The target is the Activator of Hsp90 ATPase homologue 1/2-like C-terminal domain-containing protein from Bacteroidota.

Target sequence: MKRSIRYEKTYPHPPEKLWKLIADSKILSEWLMPNDLLPVVGHKFTFKTKPGPGFDGIVYCVVLEVVVNEKLVYSWTGGPIKNSMVSWTLTALNGETHLLFEHTGFEGLAPVAISFLLGRGWKKNIYKLFDQRLKLIR

Starting nanobody, numbered sequentially along the chain: QVQLAESGGGLVQPGGSLRLSCSASGGTDSIVIMGWYRQAPGKQRELVASIATLDPKTTNYADSVKGRFTISRDNVEKRVYLEMNNLKPEDTAVYYCNADGAIDEYWGQGTQVTVSS

The structures and effects that follow came from a prediction model, and no binding was ever measured.

## Variant 1: Thr53Val and Asp55Val

Swapped into the starting nanobody, our first working design, Thr53Val and Asp55Val were predicted to impair binding severely. In the binder's CDR2, Thr53 had hydrogen-bonded to target Asn83, and Asp55 had rested against target Met85. The variant could not be placed reliably. Valine has threonine's shape without its hydroxyl, so the missing hydrogen bond was one plausible cause.

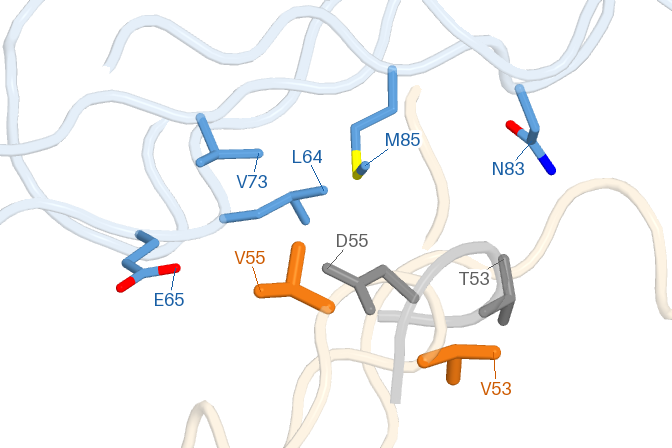
Thr53Val and Asp55Val near target Asn83 and Met85, with old side chains in gray, new ones in orange and target residues in blue. Dashes in these pictures mark polar contacts in a single prediction; the text counts only contacts that most of the models share.

## Variant 2: Leu54Tyr

The Leu54Tyr variant's predicted grip on the target was far looser than before. Leu54, in CDR2, had lain across target Asn83, Ser84 and Met85, and with tyrosine no dependable binding arrangement emerged. This mutation came alone, which suggested that the site had trouble accommodating a long, rigid aromatic side chain.

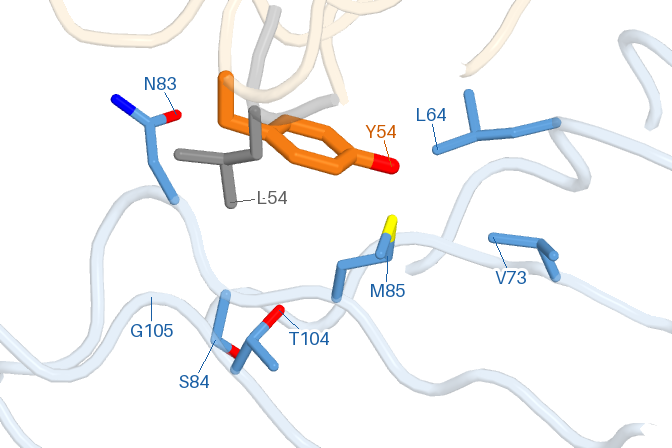
Leu54Tyr beside target Asn83, Ser84 and Met85.

## Variant 3: Val32Thr and Ala102Val

The Val32Thr and Ala102Val variant, set against the working design, was computed to be a much weaker binder. Val32 in CDR1 had nestled against target Val62, Ser75 and Asn83, while Ala102 in CDR3 had touched target Tyr60. The new complex was too uncertain to read. Either added polarity at 32 or added bulk at 102 could have been responsible.

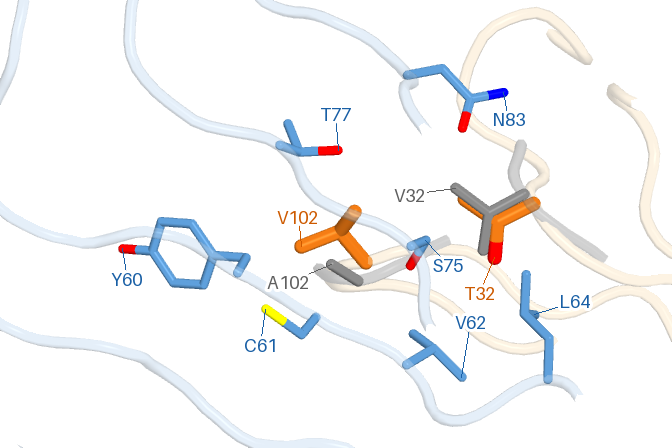
Val32Thr and Ala102Val with target Tyr60, Val62, Ser75 and Asn83.

## Variant 4: Ser30Thr and Val32Tyr

With Ser30Thr and Val32Tyr, both in CDR1, the binder's modelled hold was much weaker, and its position became uncertain. Ser30 had only grazed target Lys82, whereas Val32 had been well embedded in the interface. A large ring in valine's place seemed the likelier problem, although the mutations were not separated.

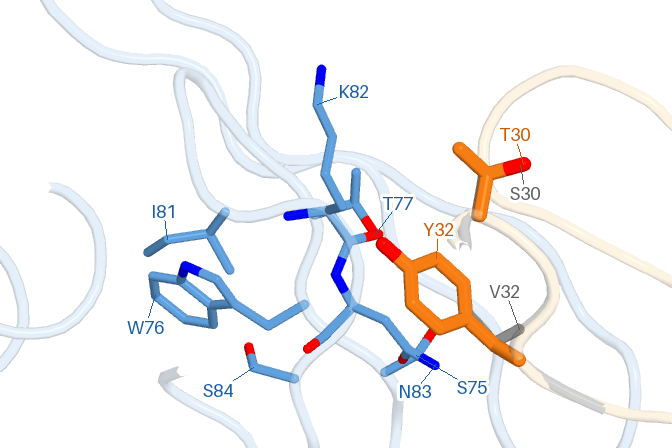
Ser30Thr and Val32Tyr, laid onto the earlier design's pose, near target Ser75, Lys82 and Asn83.

## Variant 5: Ile33Ala and Asp104Ser

The binder with Ile33Ala and Asp104Ser was expected to bind far less avidly than the working design. Ile33 in CDR1 had made a hydrophobic contact with target Leu64, and Asp104 in CDR3 had just brushed target Lys44. The model found no convincing fit. Trimming a greasy side chain and removing a negative charge near lysine could each have cost something.

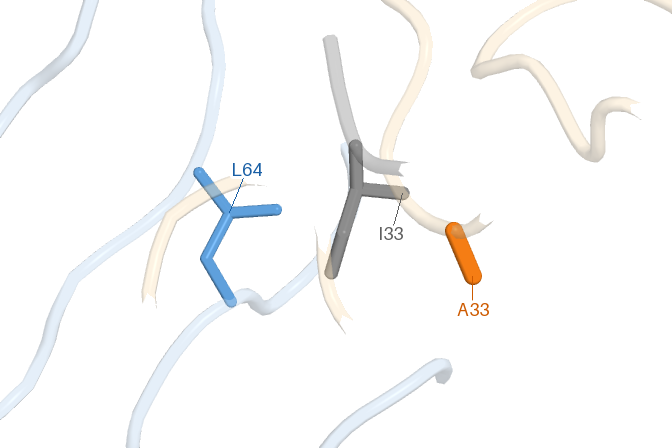
Ile33Ala beside target Leu64.

## Variant 6: Ile31Gln and Val32His

Introducing Ile31Gln and Val32His into CDR1 sharply impaired predicted binding and left the docking unresolved. Ile31 had hydrogen-bonded to target Asn83 through its backbone, which glutamine could in principle also do. Histidine, however, put a polar ring where valine had met target Val62, perhaps a poor match in both size and chemistry.

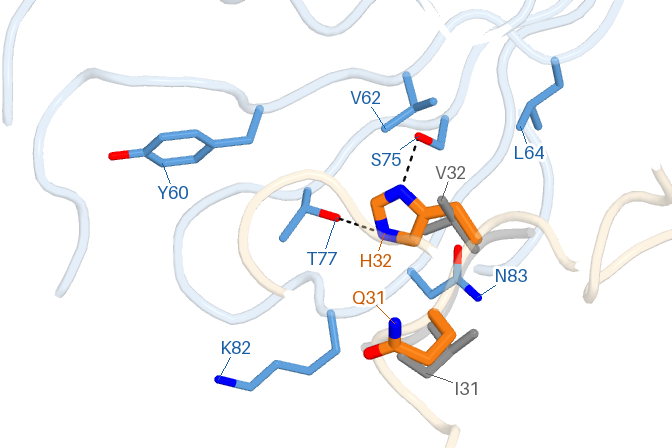
Ile31Gln and Val32His near target Val62, Ser75 and Asn83.

## Variant 7: Leu54Asp and Asp100Glu

With Leu54Asp and Asp100Glu, the computed grip was much looser, and no trustworthy complex formed. Aspartate brought a charge to the spot where leucine had covered target Met85 and its neighbours, which may have been costly. In CDR3, Asp100 had formed a salt bridge with target Lys44. Glutamate kept the charge on a longer arm, but its own effect could not be judged.

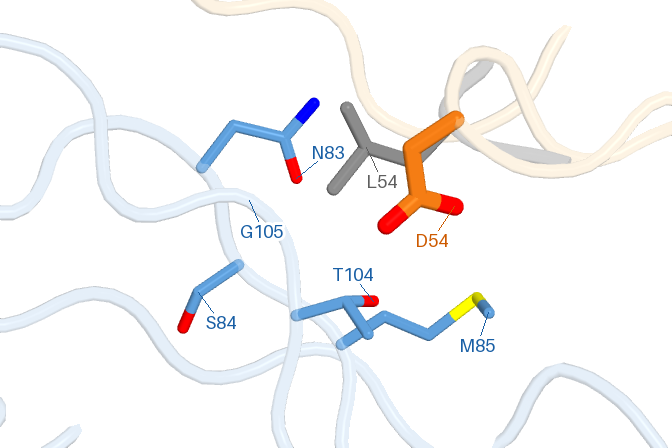
Leu54Asp, laid onto the earlier design's pose, beside target Asn83, Ser84 and Met85.

## Variant 8: Thr53Leu and Gly101Tyr

The Thr53Leu and Gly101Tyr variant was predicted to be a far weaker binder than the working design, with no settled orientation. Leucine could not supply the hydroxyl that Thr53 had offered target Asn83. Gly101 had made a backbone hydrogen bond to target Lys44, and tyrosine may have restricted the CDR3 shape that allowed it.

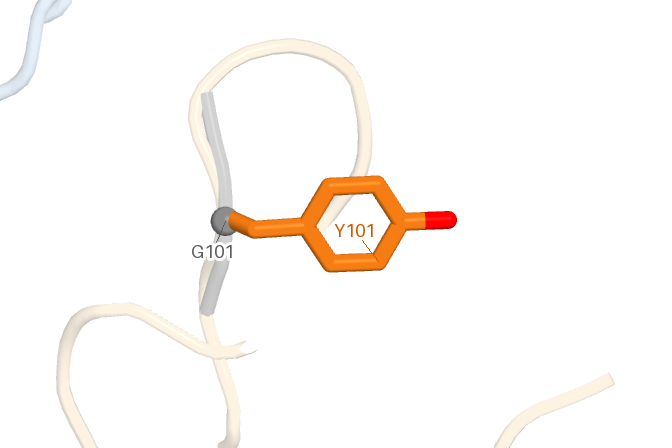
Gly101Tyr, with no target residue close enough to be drawn.

## Variant 9: Ala102Ile

In the Ala102Ile variant, the predicted hold was much weaker. Alanine's methyl group had sat against target Tyr60, and with isoleucine the model could not position the binder with any certainty. Together with the earlier variant carrying valine here, this suggested that the position suited a small side chain better than a branched one.

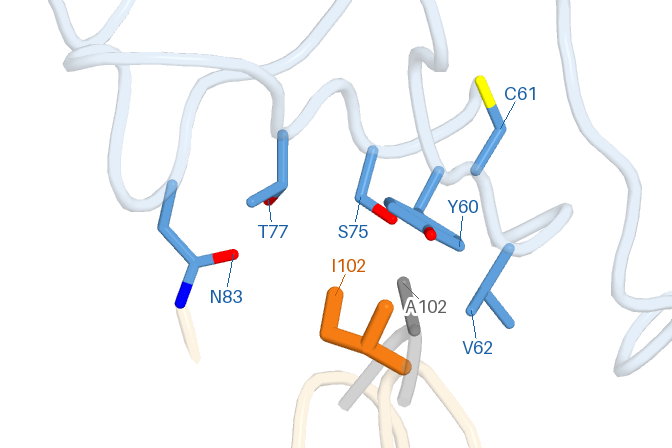
Ala102Ile near target Tyr60 and Val62.

## Variant 10: Asp55Gly and Asp104Glu

The binder with Asp55Gly and Asp104Glu was expected to bind much less avidly, and it lacked a credible docking position. Glycine removed the side chain that had leaned on target Met85 and may have made CDR2 floppier. Lengthening Asp104, at the fringe of target Lys44, looked milder, but the blame could not be assigned.

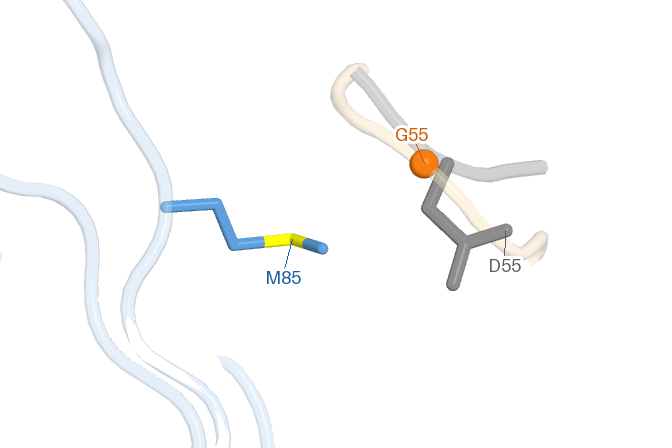
Asp55Gly beside target Met85.

## Variant 11: Ile31Glu and Asp55Val

Placed in the working design, Ile31Glu and Asp55Val greatly impaired modelled binding and gave no interpretable interface. Ile31 had bonded to target Asn83 through its backbone, and valine might have seemed a reasonable partner for target Met85, so the contacts offered little explanation. Either original residue may have helped to shape its loop.

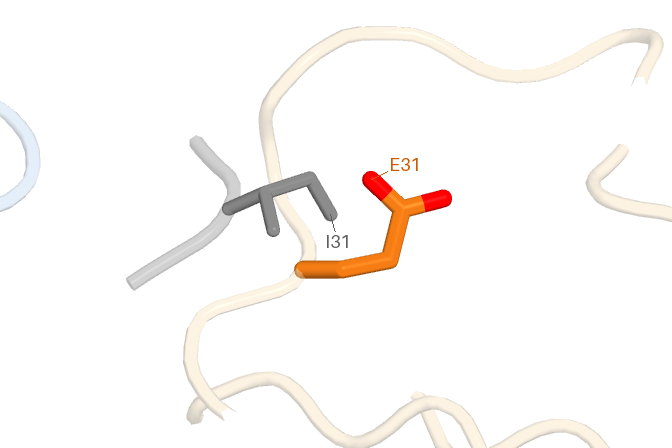
Ile31Glu, with no target residue near enough to show.

## Variant 12: Ile31Thr and Val32Gly

With Ile31Thr and Val32Gly, the predicted grip was far looser, and the binder's placement was again unreliable. Threonine could still offer a backbone to target Asn83, but glycine left no side chain to cover target Val62 and Ser75. The accumulating results hinted that valine's size and greasiness both mattered, though it was never mutated alone.

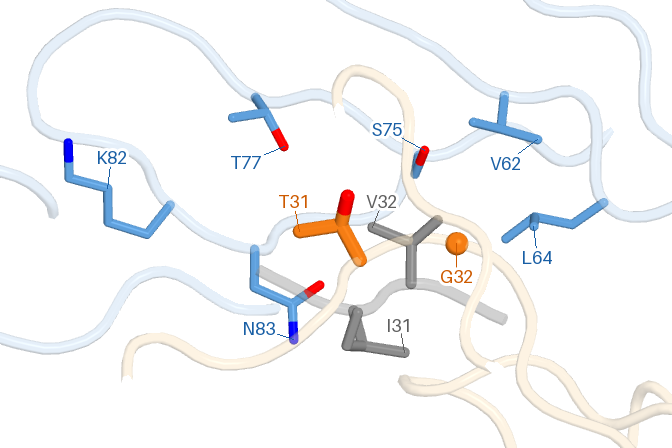
Ile31Thr and Val32Gly near target Val62, Ser75 and Asn83.

## Variant 13: Thr58Ile

The Thr58Ile variant, set against the working design, was predicted to be a stronger binder. Thr58 in CDR2 had packed against target Leu64, Glu65 and Val73. Isoleucine kept those contacts and also reached target Met85. Exchanging a hydroxyl for more hydrocarbon probably suited this largely nonpolar patch, and the variant became the working design.

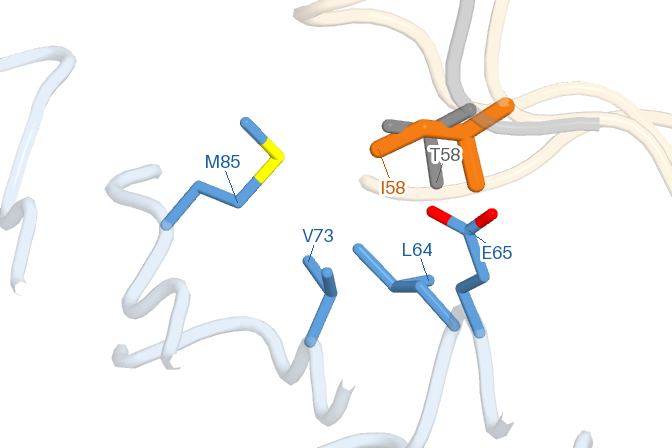
Thr58Ile among target Leu64, Glu65, Val73 and Met85.

## Variant 14: Thr53Ser and Ile103Pro

With Thr53Ser and Ile103Pro, the binder's computed hold was stronger. Serine retained a hydroxyl and the hydrogen bond to target Asn83. In CDR3, proline preserved isoleucine's contact with target Tyr60 and added a backbone hydrogen bond to target Lys44. Binder Asp100 also settled against that lysine, while binder Ile58 lost touch with target Val73.

Proline has no backbone NH, so its carbonyl would have accepted the new bond, and its ring may have steadied the loop. Neither mutation was tested alone, and both were carried forward.

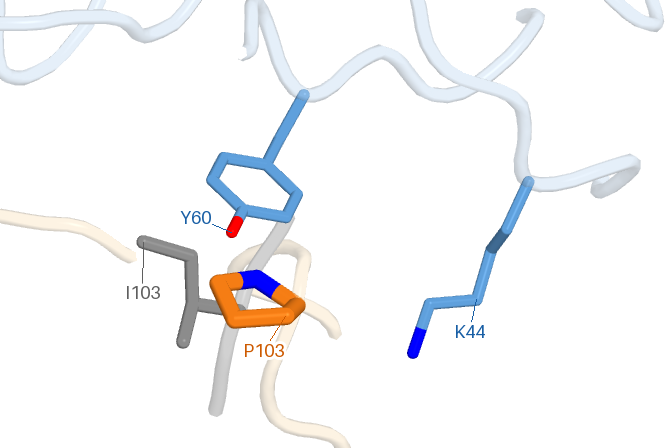
Ile103Pro beside target Lys44 and Tyr60.

## Variant 15: Ala102Ile

The binder with Ala102Ile, now on the updated background, was expected to bind far less avidly than the working design. Isoleucine kept alanine's contact with target Tyr60 and reached target Val62, and binder Gly101 gained a backbone hydrogen bond to target Lys44. However, binder Asp100 stopped packing against Lys44, and binder Pro103 came away from Tyr60.

The larger residue apparently made its extra contact by displacing its neighbours. Alanine stayed.

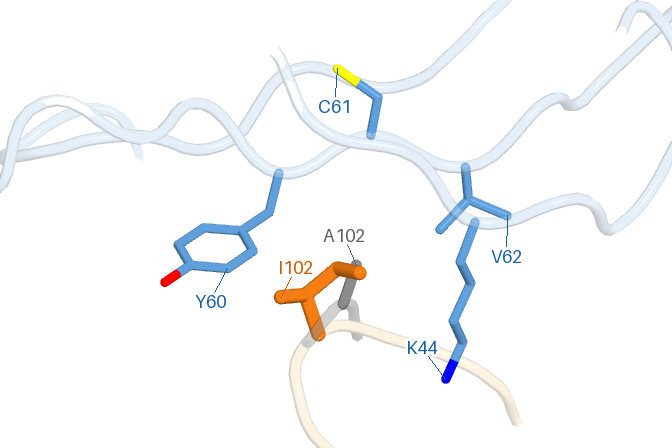
Ala102Ile with target Lys44, Tyr60 and Val62.

## Variant 16: Leu54Ile and Asp100Ile

Swapped into the working design, Leu54Ile and Asp100Ile greatly boosted predicted binding. Binder Ile54 kept target Asn83 and Met85 as partners and exchanged Ser84 for Leu64. Binder Ile100 gave up the salt bridge but packed against target Gly42, Lys44 and Val62. In CDR1, Val32 extended its contacts to target Leu64, and the backbone hydrogen bond to target Asn83 passed from Ile31 to Asp29.

Lysine has a long hydrocarbon stem, and covering it alongside a valine may have been worth more than an exposed charge pair. The credit could not be divided between the mutations, and both entered the working design.

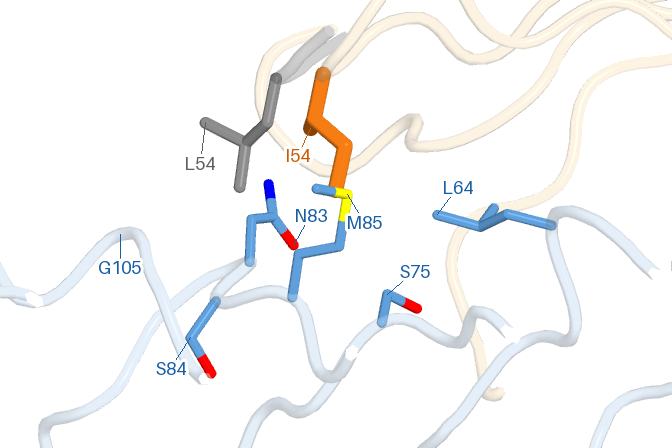
Leu54Ile near target Leu64, Asn83, Ser84 and Met85.

## Variant 17: Ala52Ile and Ile54Pro

With Ala52Ile and Ile54Pro in CDR2, the modelled grip was much looser than before. Ile52 touched target Leu64, just as alanine had. Pro54 made no lasting contact where isoleucine had met target Leu64, Asn83 and Met85, and binder Asp29 lost its hydrogen bond to Asn83. Proline's short, constrained ring was the natural suspect, though crowding at 52 could have contributed.

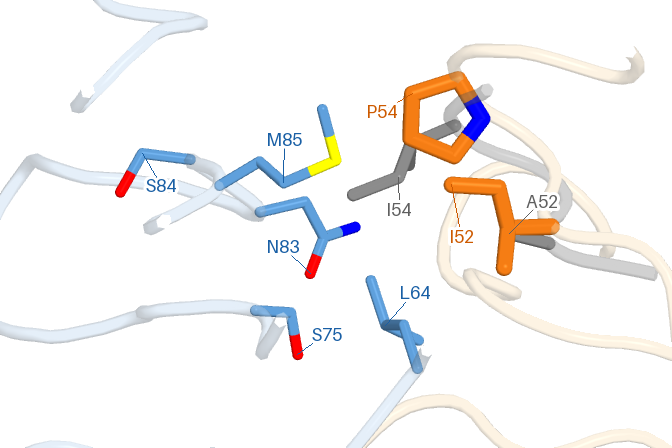
Ala52Ile and Ile54Pro near target Leu64, Asn83 and Met85.

## Variant 18: Asp29Leu and Ser50Gly

The Asp29Leu and Ser50Gly variant was predicted to be a far weaker binder than the working design. In CDR1, Leu29 only skimmed target Asn83, without the backbone hydrogen bond that Asp29 had made. In CDR2, glycine gave up Ser50's faint contact with target Val41. A side-chain swap need not break a backbone bond, so a shift in loop shape may have been involved.

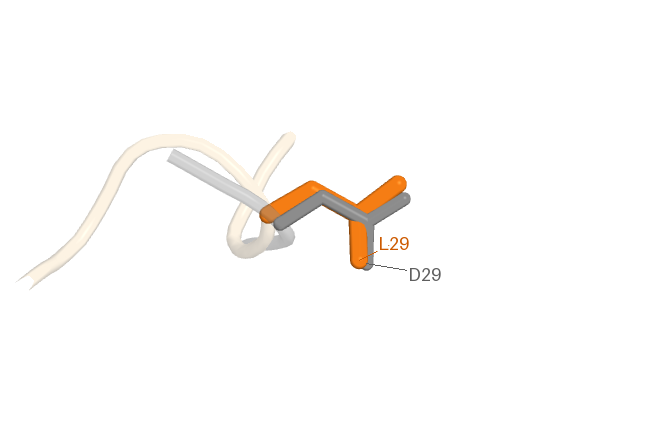
Asp29Leu, with no target residue within drawing range.

## What the target wanted

The best design overall was variant 16, which carried Thr53Ser, Leu54Ile, Thr58Ile, Asp100Ile and Ile103Pro. It was predicted to bind far better than the starting nanobody, with a confidently modelled interface.

Final sequence: QVQLAESGGGLVQPGGSLRLSCSASGGTDSIVIMGWYRQAPGKQRELVASIASIDPKITNYADSVKGRFTISRDNVEKRVYLEMNNLKPEDTAVYYCNAIGAPDEYWGQGTQVTVSS

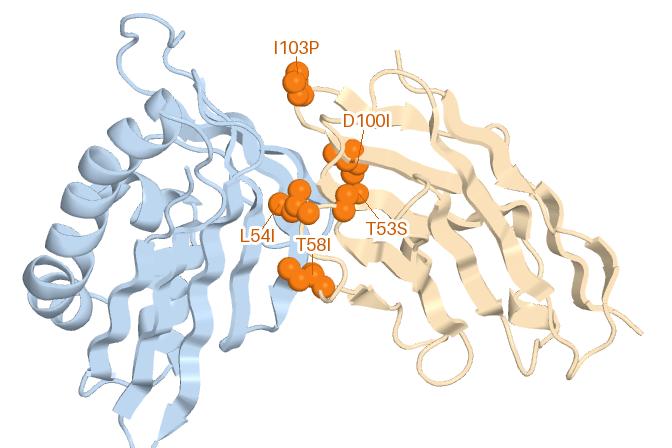
The final complex, with the target in pale blue, the binder in pale orange and the side chains that differ from the start as orange spheres.

The predictions favored compact hydrophobic side chains over the target's strand surface around Val62, Leu64 and Met85. Binder Val32, Ile33, Ala52, Ile54 and Ile58 all converged on Leu64, with Ile58 the only individually demonstrated gain. At the edge, binder Leu47 and Asn60 covered target Val41, and Asn60 hydrogen-bonded to the backbone of target Leu64.

Around target Lys44 and Tyr60, the favored CDR3 had an aliphatic Ile100, a small Ala102 and a Pro103 whose backbone bonded to the lysine, with binder Glu105 supplying a salt bridge. Near target Asn83, the predictions favored keeping binder Asp29 and a small hydroxyl-bearing residue at 53, while retaining Asp55 against target Met85.

The clearest things to avoid were tyrosine at binder position 54 and isoleucine at 102, each of which sharply weakened predicted binding on its own. Paired mutations argued more tentatively against charge or proline at 54, nonpolar residues at 53, shrinking Ile33, and replacing Ile31, Val32 or Asp55. Overall, the predictions favored nonpolar side chains that fitted closely without displacing their neighbours.